# Mutating a minibinder against a Streptomyces TIGR03086 protein

The target was a TIGR03086 family metal-binding protein from Streptomyces.

Target sequence: MNDTDSTLLSHFDIASEGFSDRLSRLRAMPDTCWENATPCTEWNVRQLVNHMIQGSRIYTSLLRGGSSAEFMANLDHEALDGDLVTTYRDAVAECRAAFHAVGALDQIVDYPFGPVPGRQLLGLYVVDAVTHTWDLARAVQLDERLDAHTVRWILDNFPWIYHDVSESPLTDSNRYYGPPTEAPTSDTSQQGRLLHTMGRKP

Starting binder: MKVKGMTFEELLELVEKELDPEIAKKIKKSARAARRWFRHVPLPPEMVENGKKNYKAYFREVFPDLSPELNELIDALVEEVFAQ

All structures and binding effects here were predicted by computer, with no experimental measurements.

## Round 1

The first variant was Trp37→Tyr + Met47→Ser + Phe82→Met. The binder's Trp37 lay against target His51, Gln54, Gly55, Ile58, Phe71 and Leu75, while its Met47 and Phe82 touched target Phe113. With these mutations, predicted affinity slipped.

The binder docked differently, with Tyr37 by target Leu170, Pro180 and Thr197. Shrinking or replacing several hydrophobic side chains together probably undermined the original site.

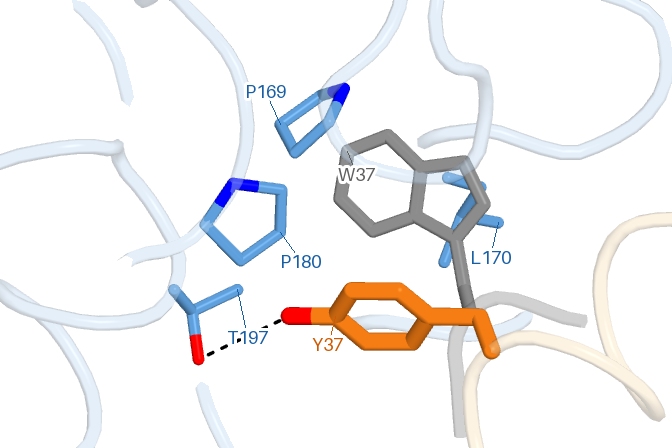
Trp37→Tyr near target Leu170, Pro180 and Thr197, with the old binder overlaid on the new pose (old side chain gray, new orange, target blue). These views use one predicted model apiece and draw its polar contacts as dashes; the text follows the consensus of the predictions, so the two can differ.

## Round 2

Next came Val41→Pro + Met47→Ile + Glu61→Ala. Met47 rested on target Phe113, Val41 grazed target Tyr111, Tyr162, Tyr176 and Tyr177, and Glu61 brushed target Ala69. The set appeared inconsequential for predicted binding.

The binder moved somewhat. Ile47 kept target Phe113 and added Val165, and Pro41 reached target Met198, but other contacts lapsed. Gains and losses may have cancelled.

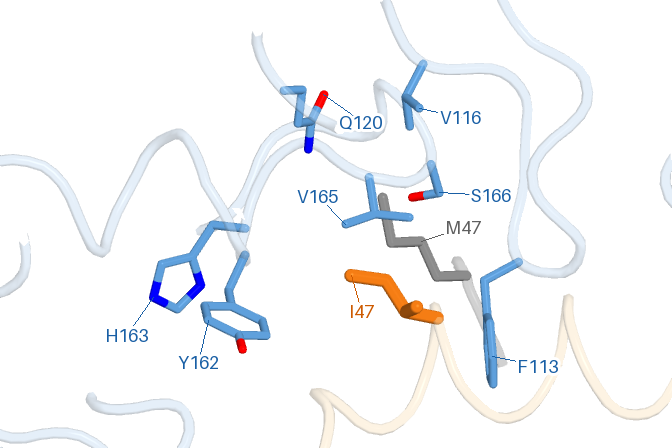
Met47→Ile with target Phe113, Tyr162 and Val165.

## Round 3

In Arg36→Glu + Tyr58→Asp + Phe82→Met, the outgoing residues touched target Glu42 and Trp43 (Arg36), Ala69, Met72 and Ala73 (Tyr58), and Phe113 (Phe82). By prediction, this variant may well bind far less tightly than the current lead, still the starting binder.

No reliable placement emerged. Putting one acid beside target Glu42 and another on a nonpolar patch could both have been costly.

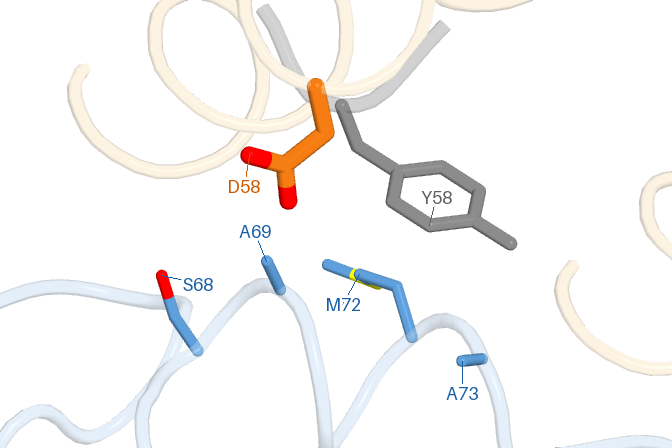
Tyr58→Asp overlaid on the earlier pose, beside target Ala69, Met72 and Ala73.

## Round 4

This round tried Arg36→Gln + Val48→Ala + Asn54→Ser. Arg36 leaned on target Glu42 and Trp43, Val48 touched target Tyr176, and Asn54 hydrogen-bonded to the backbone of target Pro112. The model indicated essentially unaltered binding.

Gln36 and Ser54 preserved their predecessors' interactions, while Ala48 lost contact. Neither a positive charge at 36 nor the Val48 contact seemed essential.

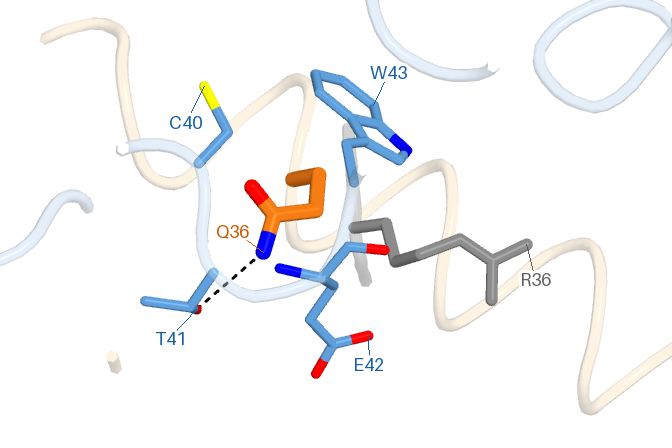
Arg36→Gln next to target Glu42 and Trp43.

## Round 5

The pair here was Phe38→Val + Met47→Tyr. Phe38 nestled among target Met72, Leu75 and Phe113, and Met47 shared that Phe113. The variant was predicted to be a much worse binder than the current lead.

The model could not settle on a complex. Valine may have underfilled the hydrophobic patch, or tyrosine may have fitted poorly where flexible methionine had been.

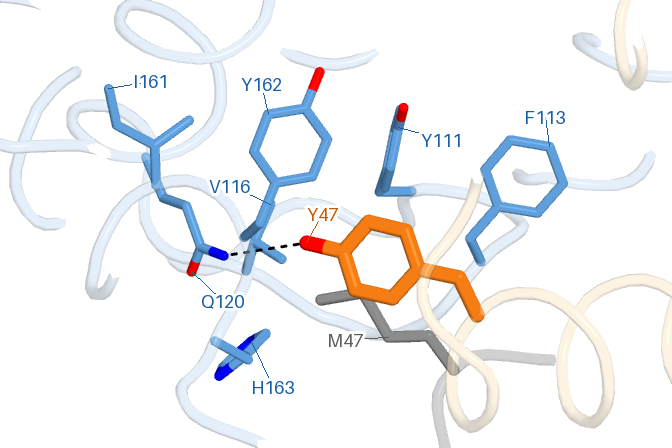
Met47→Tyr among target Tyr111, Phe113 and Tyr162.

## Round 6

Val41→Leu + Glu46→Gly changed two peripheral residues. Val41, in the binder's loop, skimmed several target tyrosines, and Glu46, early in helix 3, grazed target His163. The variant was predicted to outbind the current lead and took its place.

Leu41 found no lasting partner, but Gly46 made a backbone hydrogen bond to target Asp164. As the binder resettled, Phe38 gained target Phe71, Pro44 gained Asp164 and Met47 gained Tyr111. Removing an acidic side chain plausibly let the backbone approach Asp164, although neither mutation was tested alone.

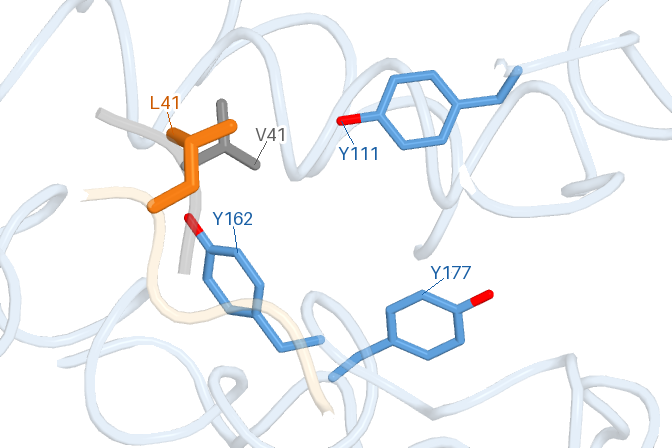
Val41→Leu near target Tyr111, Tyr162 and Tyr177.

## Round 7

Leu43→Ile + Pro45→Tyr was built on that new lead. Leu43 contacted target Phe113 and Tyr162, while Pro45 only brushed target Asp164. Computed affinity fell sharply.

Ile43 kept only Phe113, and Tyr45 reached target His163, Leu170 and Asn174. The binder slid, pulling its Pro42 off target Phe158 and Met198 and its Pro44 off Asp164. The new contacts apparently did not make up for the disturbed loop.

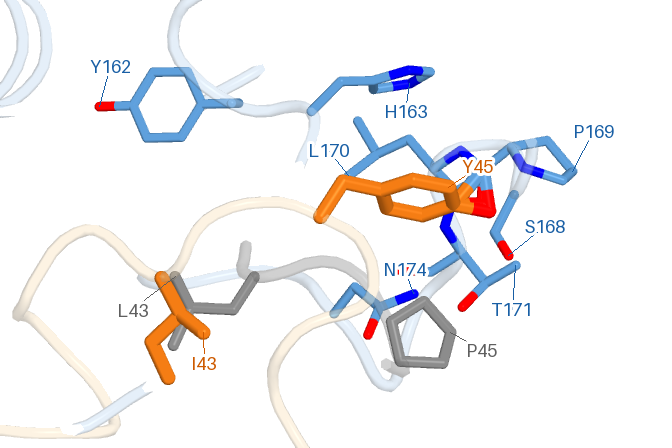
Pro45→Tyr + Leu43→Ile near target Tyr162, His163, Leu170 and Asn174, with the old binder overlaid on the new pose.

## Round 8

Phe38→Tyr + Pro44→Tyr followed. Phe38 sat against target Phe71, Met72, Leu75 and Phe113, and Pro44 against target Tyr162 and Asp164. In the model, the pair appeared highly detrimental to binding.

Tyr38 retained only Phe113, Tyr44 extended to target Leu170 and Arg175, and the displaced binder lost Gly46's hydrogen bond. A hydroxyl may have suited the nonpolar patch poorly, and the bulkier loop may have pushed helix 3 away.

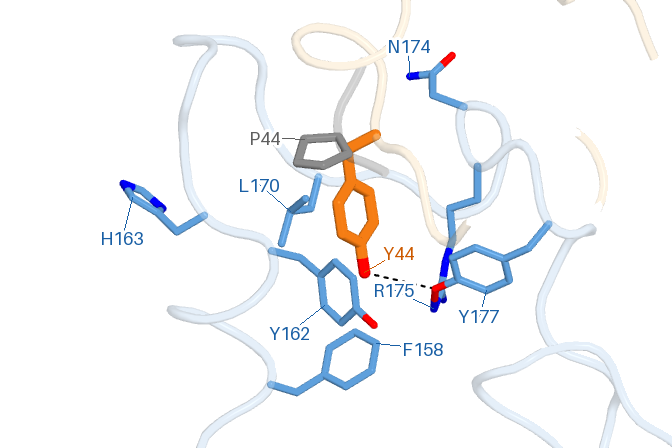
Pro44→Tyr with target Tyr162, Leu170 and Arg175.

## Round 9

This variant carried Arg36→Glu + Arg39→Lys + Pro44→Val. Arg36 touched target Glu42 and Trp43, Arg39 formed a salt bridge with that Glu42, and Pro44 met target Tyr162 and Asp164. The prediction was that it may well bind less tightly than the current lead.

Glu36 put negative charge beside Glu42, and Lys39 did not keep the salt bridge. Val44 moved to target Ser168, and Gly46's hydrogen bond disappeared. Both repulsion and altered loop geometry were plausible causes.

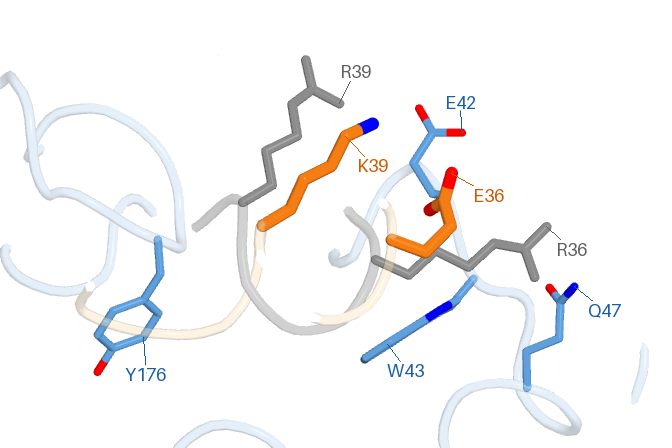
Arg36→Glu + Arg39→Lys around target Glu42 and Trp43.

## Round 10

In Pro45→Ile + Tyr58→Ile, the proline had lightly touched target Asp164, and the tyrosine had covered target Ala69, Met72 and Ala73. The model reported impaired binding.

Ile45 met target Arg175, while Ile58 held only Ala69. Isoleucine was probably too short to span the patch, though losing the proline could also have mattered.

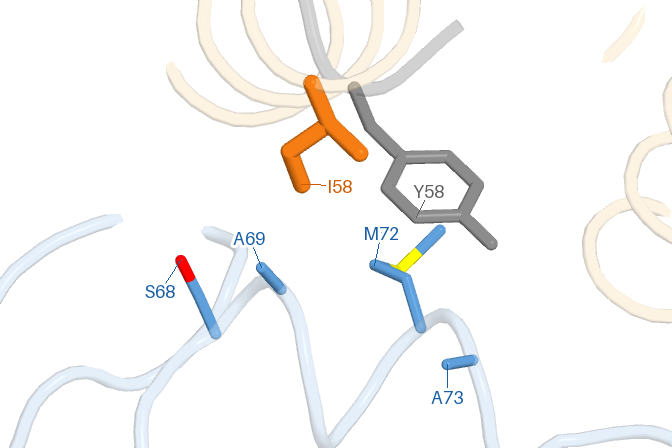
Tyr58→Ile facing target Ala69, Met72 and Ala73.

## Round 11

Next was Arg36→Lys + Phe59→Tyr + Glu61→Gly. Arg36 lay along target Glu42 and Trp43, Phe59 had no consistent target partner, and Glu61 just reached target Ala69. The variant was a better predicted binder than the current lead and replaced it.

Lys36 kept the same neighbors, and neither Tyr59 nor Gly61 engaged the target. Trp37 even lost target Phe71, and Phe38 lost Met72, so the contacts did not explain the gain.

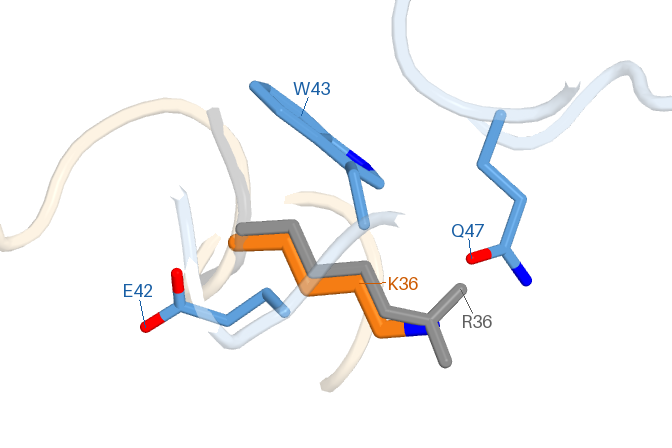
Arg36→Lys beside target Glu42 and Trp43.

## Round 12

Lys36→Arg + Asn54→Glu was made on the updated lead. Lys36 touched target Glu42 and Trp43, and Asn54 bonded to the backbone of target Pro112. This binder was predicted to roughly match the current lead.

Arg36 kept both contacts. Glu54 turned to target Ser68 and Met72, while the binder's Asn50 moved its hydrogen bond from target Phe113 to Pro112, perhaps compensating.

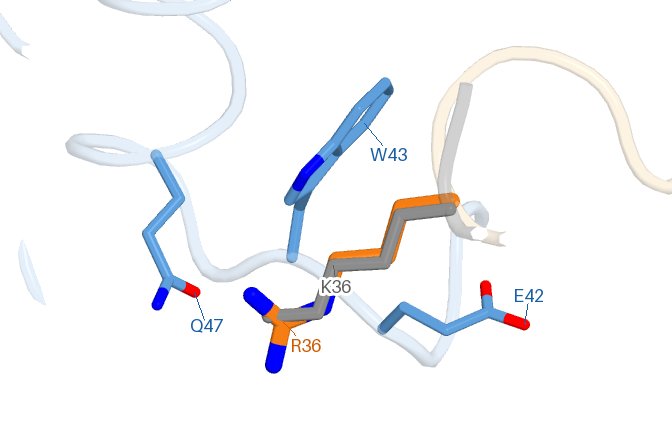
Lys36→Arg beside target Glu42 and Trp43.

## Round 13

Arg39→Pro + Tyr55→Arg replaced the salt-bridge partner of target Glu42 and a ring resting on target Met72. Modelled affinity dropped steeply.

Arg55 still touched Met72, but Pro39 lost contact. The binder shifted, and Trp37, Phe38 and Pro44 each lost some of their grip. Proline removed the charge pair and may have distorted the loop, though Arg55 could share the blame.

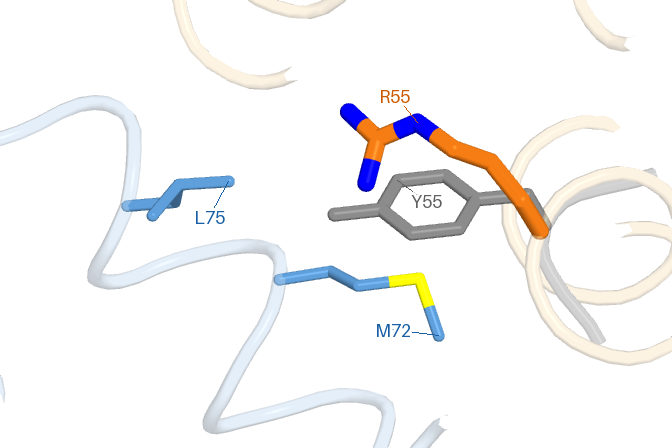
Tyr55→Arg near target Met72 and Leu75.

## Round 14

This round combined Trp37→Tyr + Gly46→Glu + Met47→Ser. Trp37 occupied the site formed by target Trp43, His51, Gln54, Gly55, Ile58 and Leu75. Gly46 and Met47 made backbone hydrogen bonds to target Asp164, and Met47 also touched target Tyr111, Phe113 and Val165. Computationally, the set appeared very damaging to binding.

The binder adopted another orientation, with Tyr37 by target Phe158, Leu170 and Thr197, and Glu46 paired with target Arg152. Round 1 had also relocated with Tyr37 and Ser47, suggesting that the original pair helped fix the docking.

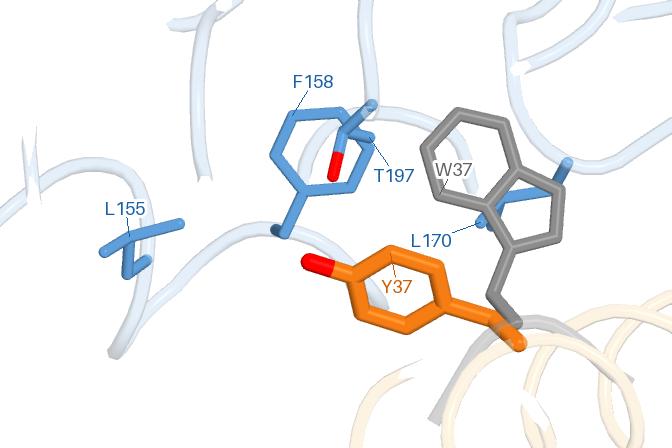
Trp37→Tyr near target Phe158, Leu170 and Thr197, with the old binder overlaid on the new pose.

## Round 15

In Arg39→Asp + Asn54→Ser + Phe82→His, the original residues engaged target Glu42, the Pro112 backbone and Phe113, respectively. On the prediction, this variant may well bind more weakly than the current lead.

It docked in a different way, with Asp39 and His82 disengaged and Ser54 by target Asn157 and Trp160. Since Ser54 had been tolerated in round 4, the charge reversal or the loss of Phe82 seemed likelier causes.

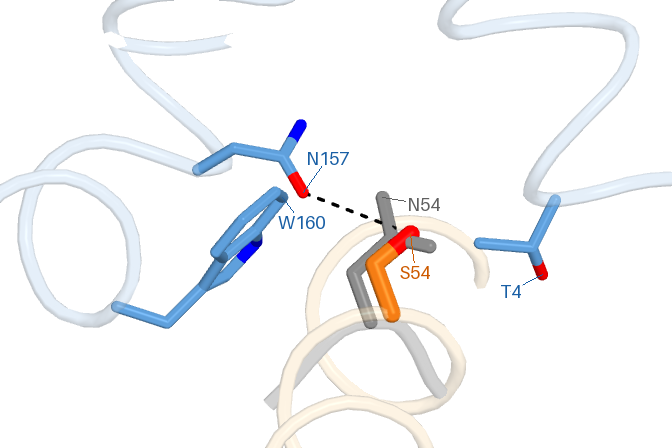
Asn54→Ser by target Asn157 and Trp160, with the old binder overlaid on the new pose.

## Round 16

Here the mutations were Lys36→Asn + Trp37→Tyr + Leu41→Glu. Lys36 touched target Glu42 and Trp43, Trp37 filled its site around target His51, and Leu41 grazed target Met198. The model showed severely impaired binding.

Asn36 kept its neighbors, and Tyr37 stayed in place but no longer reached target Trp43 or Gln54. Glu41 hydrogen-bonded to target Tyr162 but sat near target Asp128. The smaller ring and the acid-acid repulsion may both have contributed.

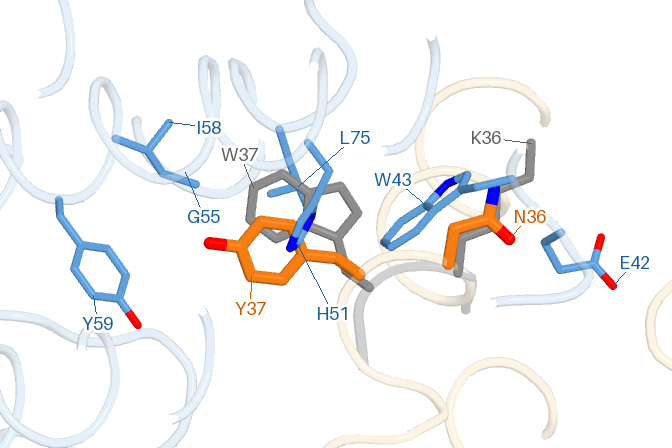
Trp37→Tyr + Lys36→Asn with target Glu42, Trp43, His51, Ile58 and Leu75.

## Round 17

This variant was Lys29→Tyr + Phe38→Ile + Gly46→Tyr. Lys29 lay against target Asp76, Phe38 touched target Phe71, Leu75 and Phe113, and Gly46 bonded to target Asp164. It was predicted to be a far poorer binder than the current lead.

No trustworthy arrangement was found. Losing the ring at 38, crowding position 46 or removing the positive charge near Asp76 could each have hurt.

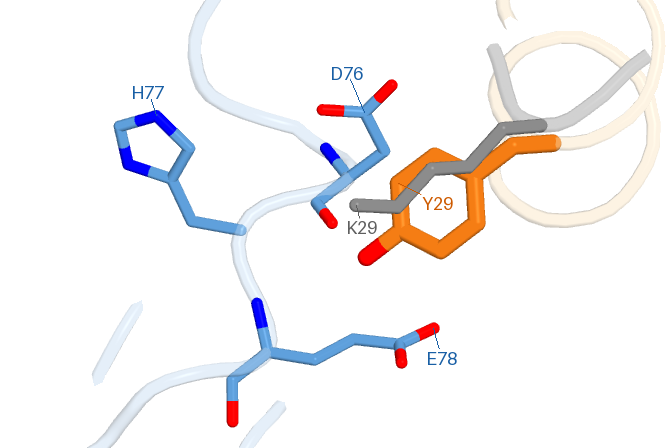
Lys29→Tyr overlaid on the earlier pose, near target Asp76, His77 and Glu78.

## What the predictions favor

The best design was the round 11 variant, carrying Arg36→Lys + Val41→Leu + Glu46→Gly + Phe59→Tyr + Glu61→Gly. It was predicted to bind far better than the starting binder, with a confidently modelled interface.

Final binder: MKVKGMTFEELLELVEKELDPEIAKKIKKSARAARKWFRHLPLPPGMVENGKKNYKAYYRGVFPDLSPELNELIDALVEEVFAQ

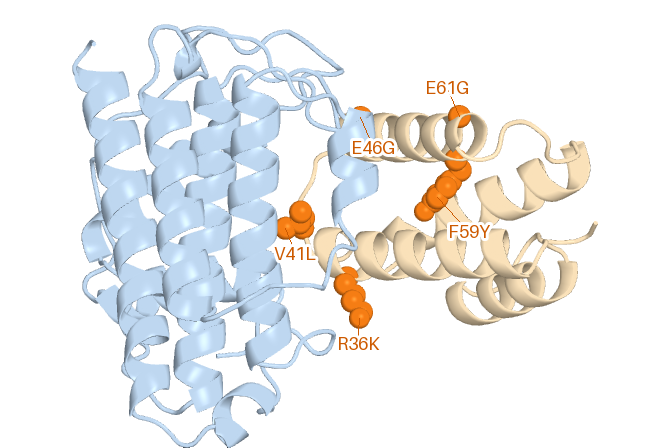
The final complex, with the target pale blue, the binder pale orange and side chains that differ from the start as orange spheres.

Every mutation was tested in combination, so these preferences were inferences. The predictions favored large hydrophobic side chains on the binder: Trp37 in the site around target His51, Ile58 and Leu75, Phe38 against target Phe71, Leu75 and Phe113, and Tyr55 and Tyr58 near target Met72. Binder Leu43, Met47 and Phe82 also gathered around target Phe113, with isoleucine tolerated at 47.

They also favored Arg39 opposite target Glu42, the native prolines in the 42–45 stretch, and Gly46, whose backbone could meet target Asp164. Position 36 accepted Lys, Arg or Gln, and position 54 accepted Asn, Ser or Glu.

The changes to avoid, going by the variants that lost predicted affinity, were acids near target Glu42 or Asp128, smaller or more polar replacements for the aromatic anchors, serine at 47, and bulky rings at binder positions 44–47.